# Shaping a nanobody against an Amphritea cofactor biosynthesis domain

This site asks a binder to cover hydrophobic side chains on a set of strands while also accommodating exposed backbone and nearby charges. Burying nonpolar surface is generally favorable, but a polar group that loses its water needs a new partner. The target is a dinitrogenase iron-molybdenum cofactor biosynthesis domain-containing protein from Amphritea, and the binder is a nanobody.

Target sequence: MKIAVASRDGVTVAEHVGKCKNWIVFQVDTTGASPLAEPHLKMLELITLPKALVFHHYKNDAPHPLASCVALIGASAGEGFVSKTALLGIEAVMTDESDPAQAVRDYLNHQALPIESHLLGDLNTNDGGFFSSEH

Starting nanobody: QVQLVESGGGSVQAGGSLRLSCAASGYTDSIIGIAWFRQAPGKGDERVAVISEVFDYTNYADSVKGRFTISQDNAKNTVYLQMNSLKPEDTALYYCASRVFDPGSDGPLNWGQGTQVTVSS

Folding the sequences together gives this model.
């Protein structure tokens, strides 16, 4: 499966992802030999969106280069980005993590956790899978 | 892998200038971008300046705009941070990080060890 991270500089996760043209696409391979193995994460491609396909300008009237992704990750987004990605069947994911690859890993780890384990009453979740650094 | 070595730090009086260097070696042809960070005492890390020729992007933290300039010399695989009109609040450990495009891996960040900048009033 494919997951993309907005990154204007190729180093850090971008804010205001609806205005971002530059994306790092990761391939996640879950077809590995062991169900207990962590998903294998590889950089697949770098995408620079044409202006008309930057989500701020996108009208859902053409094929999108990121449409094969299951999730798009950034540091912040407006309502328009969330609604346009939802129309494409893509999850919009916000992270406090500044490293694109780690942001993908954090997303995958949260999907592996049982919903009950992240509920308020689980005080023994010391590493939690949540990113807890201040902004 | 890419290895990063910072240099050019030191002590300077307020209003002075320094030029930092981030020299890259190893697998440098696939560098996506290079960023300068700083860590001041009692504060978290701050992204100071970034450059990516692959993404055609350069930007600065608001606190340094107009005073700092990032540039790249591809012949030397080196990124420079020209710091002018330095203030005591610019005192920090300055370090660079890079990401490479490597389709065999997740492309982890490579960090330098840092160079100290001290600005006295």
């Amino acid at each position: 499966m494919k997951i993309a991270v907005a990154s204007r500089d190729g180093v850090t996760v971008a804010e205001h992802v609806g205005k971002c043209k530059n994306w790092i696409v990761f391939q996640v391979d879950t077809t590995g030999a062991s169900p207990l193995a962590e998903p294998h994460l590889k950089m697949l491609e770098l995408i620079t969106l044409p202006k008309a396909l930057v989500f701020h300008h996108y009208k859902n009237d053409a094929p999108h280069p990121l449409a094969s992704c299951v999730a798009l990750i950034g540091a912040s987004a407006g309502e328009g980005f969330v609604s346009k990605t939802a129309l494409l069947g893509i999850e919009a994911v916000m992270t406090d993590e500044s490293d694109p690859a780690q942001a993908v890993r954090d997303y995958l780890n949260h999907q592996a956790l049982p919903i009950e384990s992240h509920l308020l009453g689980d005080l023994n979740t010391n590493d939690g899978g949540f990113f807890s650094s201040e902004h | 892998q890419v290895q990063l070595v910072e240099s050019g730090g030191g002590s300077v009086q307020a209003g002075g200038s320094l030029r930092l260097s981030c020299a890259a070696s190893g697998y440098t042809d696939s560098i996506i971008g290079i960023a300068w960070f700083r860590q001041a005492p009692g504060k978290g890390d701050e992204r100071v300046a970034v450059i990516s020729e692959v993404f055609d992007y350069t930007n600065y933290a608001d606190s340094v705009k107009g005073r700092f300039t990032i540039s790249q010399d591809n012949a030397k695989n080196t990124v420079y941070l020209q710091m002018n009109s330095l203030k005591p609040e610019d005192t920090a450990l300055y370090y660079c990080a890079s990401r490479v495009f490597d389709p065999g891996s997740d492309g982890p960040l490579n960090w330098g060890q840092g160079t100290q900048v001290t600005v006295s009033s």

Every structure and outcome here comes from computation, with nothing measured in an experiment. Numbering runs sequentially along each chain and follows no antibody scheme.

At the start, the binder's CDR2 loop lies against target Arg8, Asp9 and Gly10. In CDR3, binder Phe101 covers the target strand from Met43 to Leu46, while binder Arg99 and Asp106 pair with target Asp99 and Arg105, respectively.

## 1. Positions 34 and 106

Q: What happens with glutamate in place of binder Ile34 and phenylalanine in place of Asp106?

A: Predicted affinity is lower. Phe106 rests against target Leu41, Ala101 and Arg105, but cannot keep aspartate's salt bridge to Arg105. Position 34, in CDR1, only grazes target Val11 either way, and binder Phe55 loses its backbone hydrogen bond to target Asn22. Neither replacement can be blamed alone.

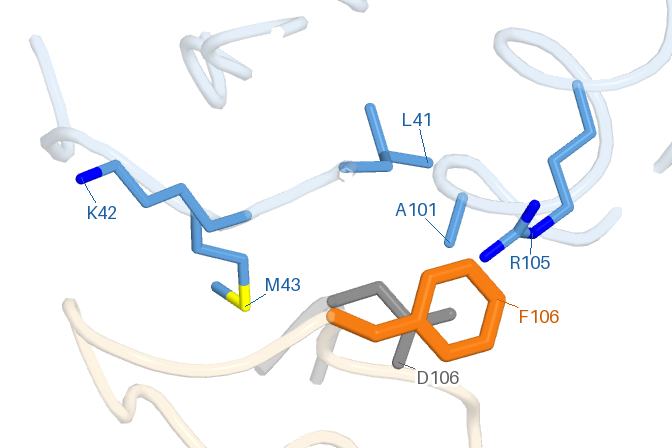
Phenylalanine (orange) in place of binder Asp106 (gray), with target residues including Leu41, Ala101 and Arg105 in blue. Here and below, any dashes link polar atoms that lie close in one sampled model; the text counts only contacts that most of the models share.

## 2. Position 108

Q: What does asparagine in place of binder Pro108 do?

A: It is predicted to weaken binding. This CDR3 proline has no steady target contact, whereas asparagine hydrogen-bonds to target Arg105. Other contacts come and go, with binder Ala35 leaving target Val11 and binder Asp106 leaving target Leu41. Proline's rigidity may be worth more than the added bond.

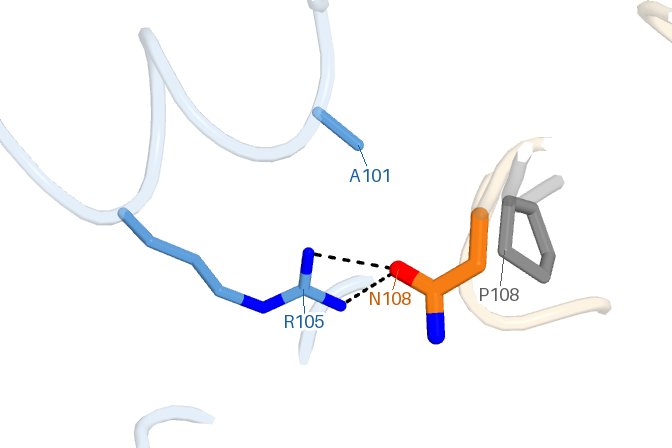
Asparagine in place of binder Pro108, with target Ala101 and Arg105.

## 3. Positions 52 and 106

Q: How does the binder fare with asparagine in place of Ser52 and serine in place of Asp106?

A: The pair is predicted to be strongly deleterious. Beforehand, Ser52 in CDR2 sits against target Asp9, and Asp106 pairs with target Arg105. The mutant cannot be placed reliably on the target, so its contacts offer no explanation.

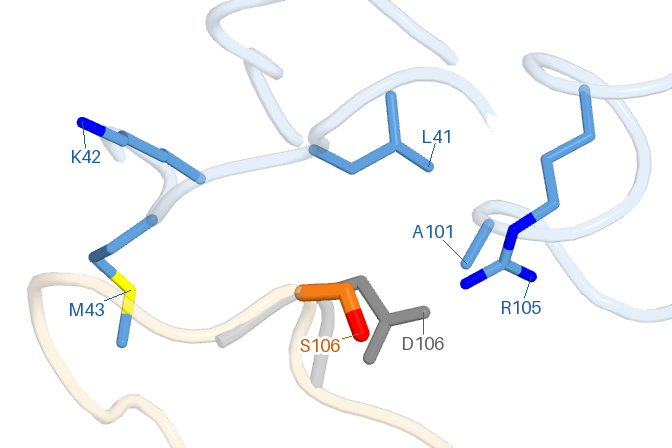
Serine in place of binder Asp106, with target Leu41, Met43 and Arg105.

## 4. Positions 32 and 105

Q: What follows from proline in place of binder Ile32 and leucine in place of Ser105?

A: Predicted affinity is far lower, and the binding geometry becomes uncertain. Ile32 in CDR1 normally touches target Gly10 and Leu46, while Ser105 in CDR3 shares a backbone hydrogen bond with target Met43. Proline restricts the backbone and leucine adds bulk, so either could disturb its loop.

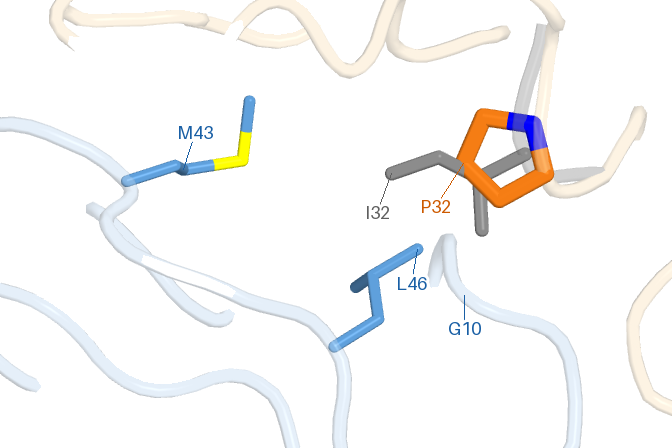
Proline in place of binder Ile32, with target Gly10, Met43 and Leu46.

## 5. Position 99

Q: What is the effect of tyrosine in place of binder Arg99?

A: It is predicted to weaken binding greatly. Arginine forms a salt bridge with target Asp99 and hydrogen-bonds to the backbone of target Gly10 and Val11. With tyrosine, no dependable complex emerges. A neutral, rigid ring is probably a poor substitute for a flexible cation beside this acidic patch.

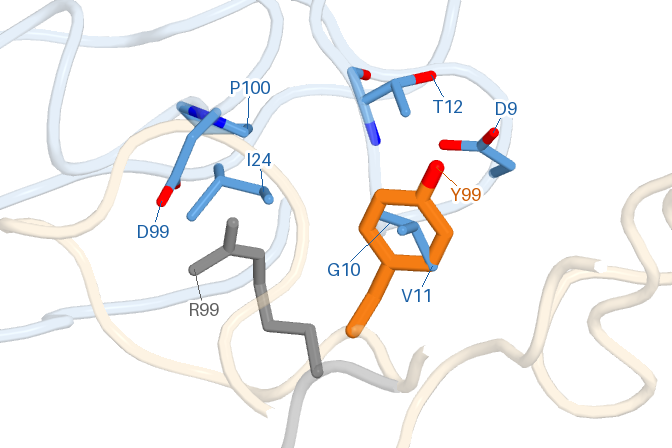
Tyrosine in place of binder Arg99, laid onto the earlier pose, with target Gly10, Val11 and Asp99.

## 6. Positions 99 and 106

Q: What if tyrosine in place of binder Arg99 comes with valine in place of Asp106?

A: Predicted affinity is again far below that of the starting nanobody, which remains the best design so far. The side chains that pair with target Asp99 and Arg105 are both gone, and the mutant has no trustworthy placement. Tyrosine alone has a similar effect, so this says little about valine.

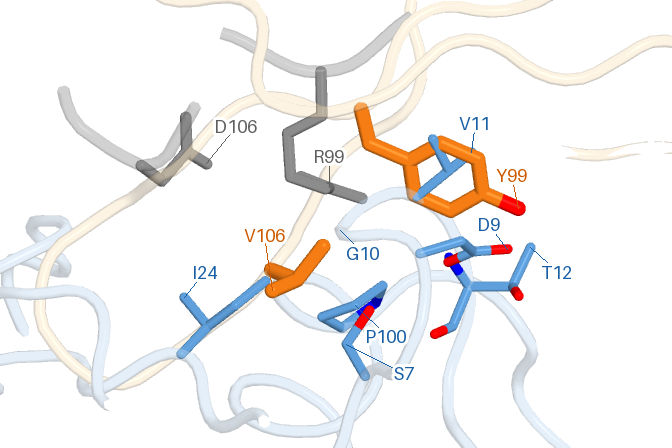
Tyrosine in place of binder Arg99 and valine in place of Asp106, laid onto the earlier pose, with target Asp9, Gly10 and Val11.

## 7. Position 106

Q: What does valine in place of binder Asp106 do alone?

A: It is predicted to strengthen binding and is carried forward. Valine gives up the salt bridge but nestles among target Phe26, Leu41, Lys42 and Met43. Its backbone hydrogen-bonds to target Arg105 and to the backbone of Leu41. Binder Ile32 and Arg99 also reach target Met43, although Arg99 loses its bond to target Gly10.

This patch appears to suit a compact hydrophobic side chain better than a charge. Phenylalanine and serine appear here only alongside other replacements, so their own effects remain unknown.

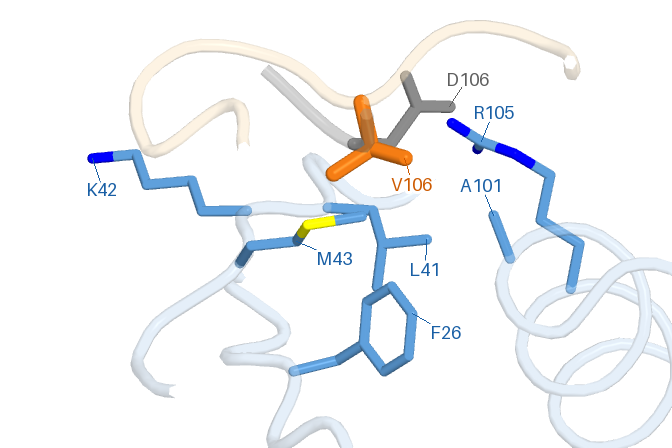
Valine in place of binder Asp106, with target Phe26, Leu41, Lys42 and Met43.

## 8. Positions 32 and 102

Q: What comes of leucine in place of binder Ile32 and tyrosine in place of Asp102?

A: The mutant is predicted to be strongly deleterious relative to the best design so far. In that design, Asp102 in CDR3 bonds backbone to backbone with target Met43, whereas Tyr102 has no lasting target contact. Leu32 trades target Met43 for Ile24, the binder shifts, and its Arg99 stops packing against target Gly10, Val11 and Met43. Either replacement could drive the shift.

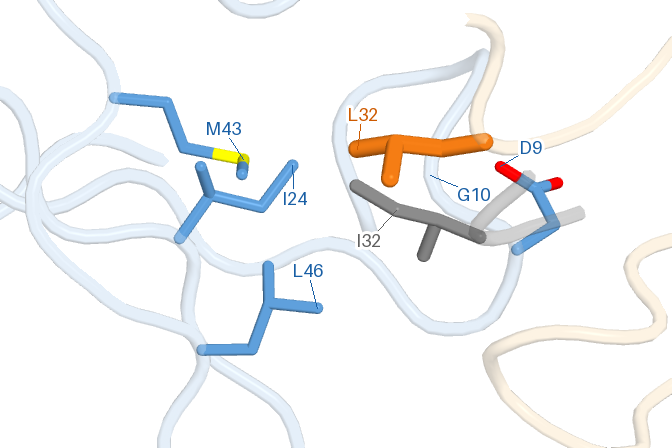
Leucine in place of binder Ile32, with target Gly10, Ile24, Met43 and Leu46.

## 9. Position 104

Q: How does isoleucine in place of binder Gly104 fare?

A: Predicted affinity is higher, and the replacement is kept. Both residues make a backbone hydrogen bond to target His40, so the contacts do not explain the gain. One possibility is that replacing glycine makes CDR3 less floppy.

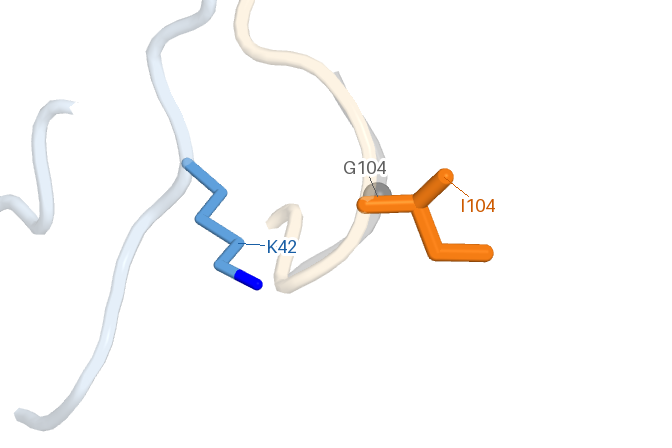
Isoleucine in place of binder Gly104, with target Lys42.

## 10. Position 32

Q: What happens with valine in place of binder Ile32?

A: It is predicted to be neutral, and the best design so far keeps isoleucine. Valine, shorter by one carbon, still touches target Gly10 and Leu46 but no longer reaches Met43. That contact seems dispensable.

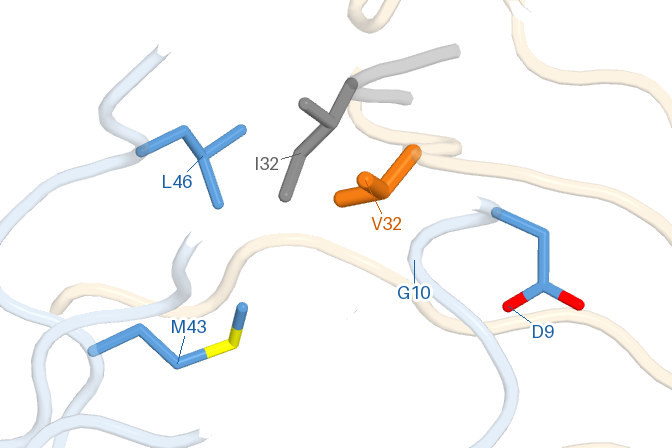
Valine in place of binder Ile32, with target Gly10, Met43 and Leu46.

## 11. Positions 34 and 105

Q: What about asparagine in place of binder Ile34 and aspartate in place of Ser105?

A: The pair is predicted to be beneficial, and both are retained. Position 34 still only brushes target Val11. Position 105 stays lightly against target His40 and Leu41, and now skims Arg105 instead of Lys42. Binder Phe55 regains its backbone bond to target Asn22 and reaches Ile24, while binder Ile32 loses some packing and Ile104 loses its bond to target His40. Attraction between binder Asp105 and target Arg105 may help, but neither replacement is isolated.

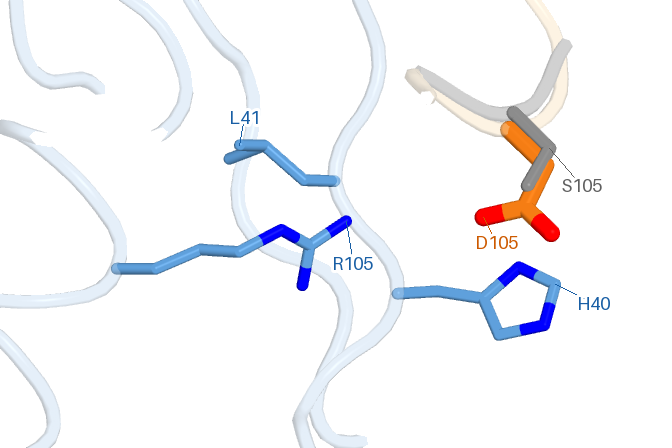
Aspartate in place of binder Ser105, with target His40, Leu41 and Arg105.

## 12. Positions 32 and 50

Q: What results from valine in place of binder Ile32 together with alanine in place of Val50?

A: Predicted affinity rises, making this the best design so far. Val32 adds target Gly10 to its Leu46 contact, and Ala50 in CDR2 stays against target Asp9. Binder Val54 now meets target Leu46, and the backbone of binder Leu109 bonds to target Asp99, although framework Arg47 loses its bond to target Thr12.

Smaller side chains may let the surfaces settle differently. The neutral result in mutant 10 hints at a role for alanine, but the surrounding sequence differs between the two.

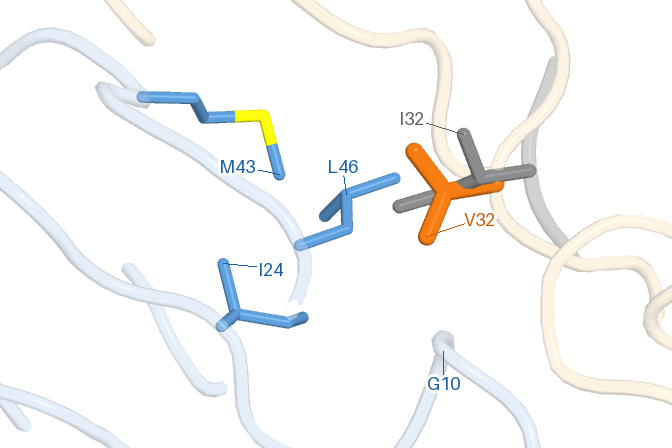
Valine in place of binder Ile32, with target Gly10, Ile24, Met43 and Leu46.

## 13. Positions 57 and 99

Q: How does the binder respond to phenylalanine in place of Tyr57 and tyrosine in place of Arg99?

A: Binding is predicted to be much weaker, with no credible arrangement of the complex. Beforehand, Tyr57 in CDR2 lies against target Arg8 and Asp9, and Arg99 pairs with target Asp99. Mutant 5 suggests that the replacement at 99 could suffice, leaving the value of Tyr57's hydroxyl unresolved.

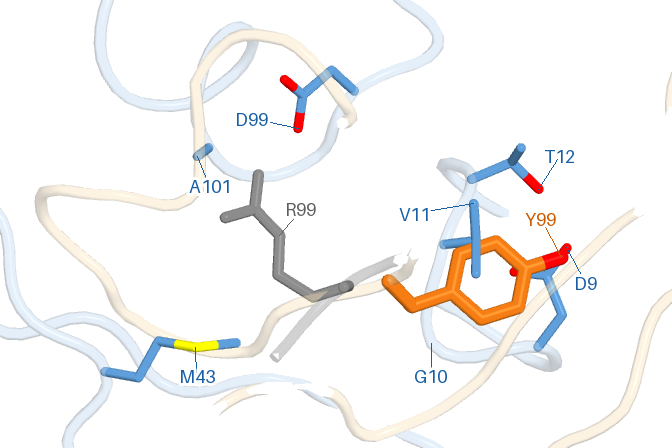
Tyrosine in place of binder Arg99, laid onto the earlier pose, with target Gly10, Met43 and Asp99.

## 14. Position 34

Q: What does aspartate in place of binder Asn34 do?

A: Predicted affinity is essentially unchanged, so asparagine stays. Both residues make only glancing contact with target Asp9 and Val11, which may be why the added charge is tolerated. Binder Phe101 loses contact with target Leu44 at no evident cost.

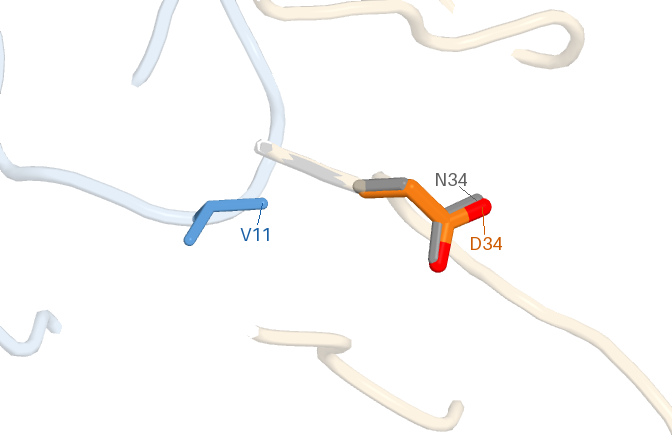
Aspartate in place of binder Asn34, with target Val11.

## 15. Positions 105 and 109

Q: What is the effect of tyrosine in place of binder Asp105 and lysine in place of Leu109?

A: The pair is predicted to be deleterious and is dropped. Tyr105 leans on target His40. Lys109 in CDR3 keeps leucine's contacts with target Val11 and Asp99, gaining a hydrogen bond to the Val11 backbone but losing the backbone bond to Asp99. Removing a negative charge near target Arg105, or partly burying lysine, could outweigh the new contacts.

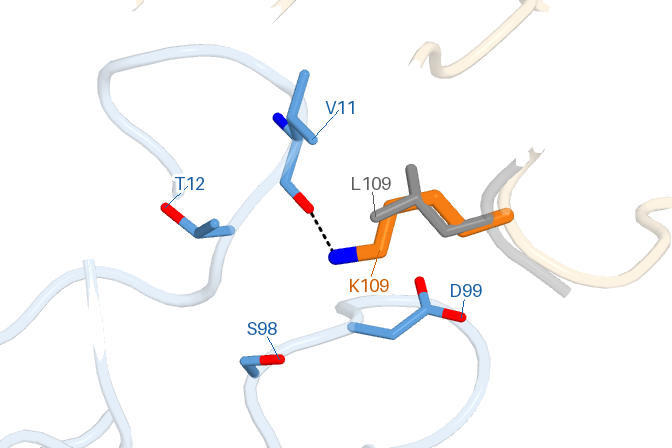
Lysine in place of binder Leu109, with target Val11, Thr12 and Asp99.

## What the predictions favor

The overall best is mutant 12, with a confidently modelled interface and far higher predicted affinity than the start. It carries the new residues Val32, Asn34, Ala50, Ile104, Asp105 and Val106.

Final nanobody: QVQLVESGGGSVQAGGSLRLSCAASGYTDSIVGNAWFRQAPGKGDERVAAISEVFDYTNYADSVKGRFTISQDNAKNTVYLQMNSLKPEDTALYYCASRVFDPIDVGPLNWGQGTQVTVSS

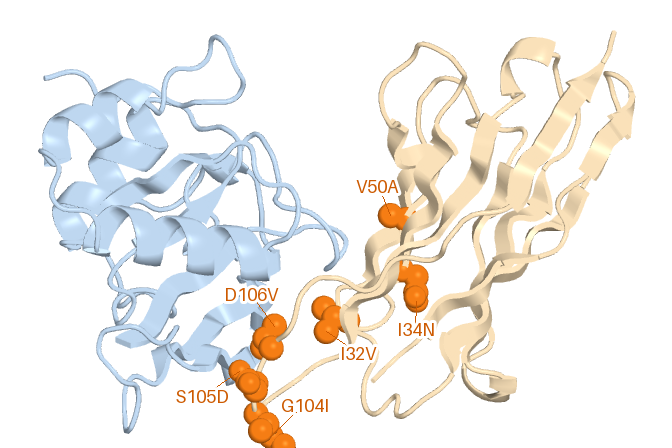
The final complex, with the target pale blue, the binder pale orange and side chains that differ from the start as orange spheres.

The clearest predicted preferences lie in CDR3: arginine at binder position 99, facing target Asp99, and a compact hydrophobic residue at 106, against target Phe26, Leu41 and Met43. Between them, binder Phe101 covers the target strand and the Asp102 backbone bonds to target Met43. Binder Phe55, Tyr57 and Leu109 add aromatic and aliphatic packing, and framework Arg47 pairs with target Asp9, though none of these supporting residues is varied alone.

The predictions also favor isoleucine over glycine at binder position 104 and proline over asparagine at 108. They accept valine or isoleucine at 32, and asparagine or aspartate at 34. Small Ala50 and acidic Asp105 are each favored as part of a pair.

They argue most clearly against tyrosine at binder position 99. Proline or leucine at 32, tyrosine at 102, bulky residues at 105 and lysine at 109 are suspect, but only on the evidence of double mutants. Overall, the predictions favor a binder that meets the target's acidic loop with a positive charge, and its strands with hydrophobic side chains and backbone hydrogen bonds.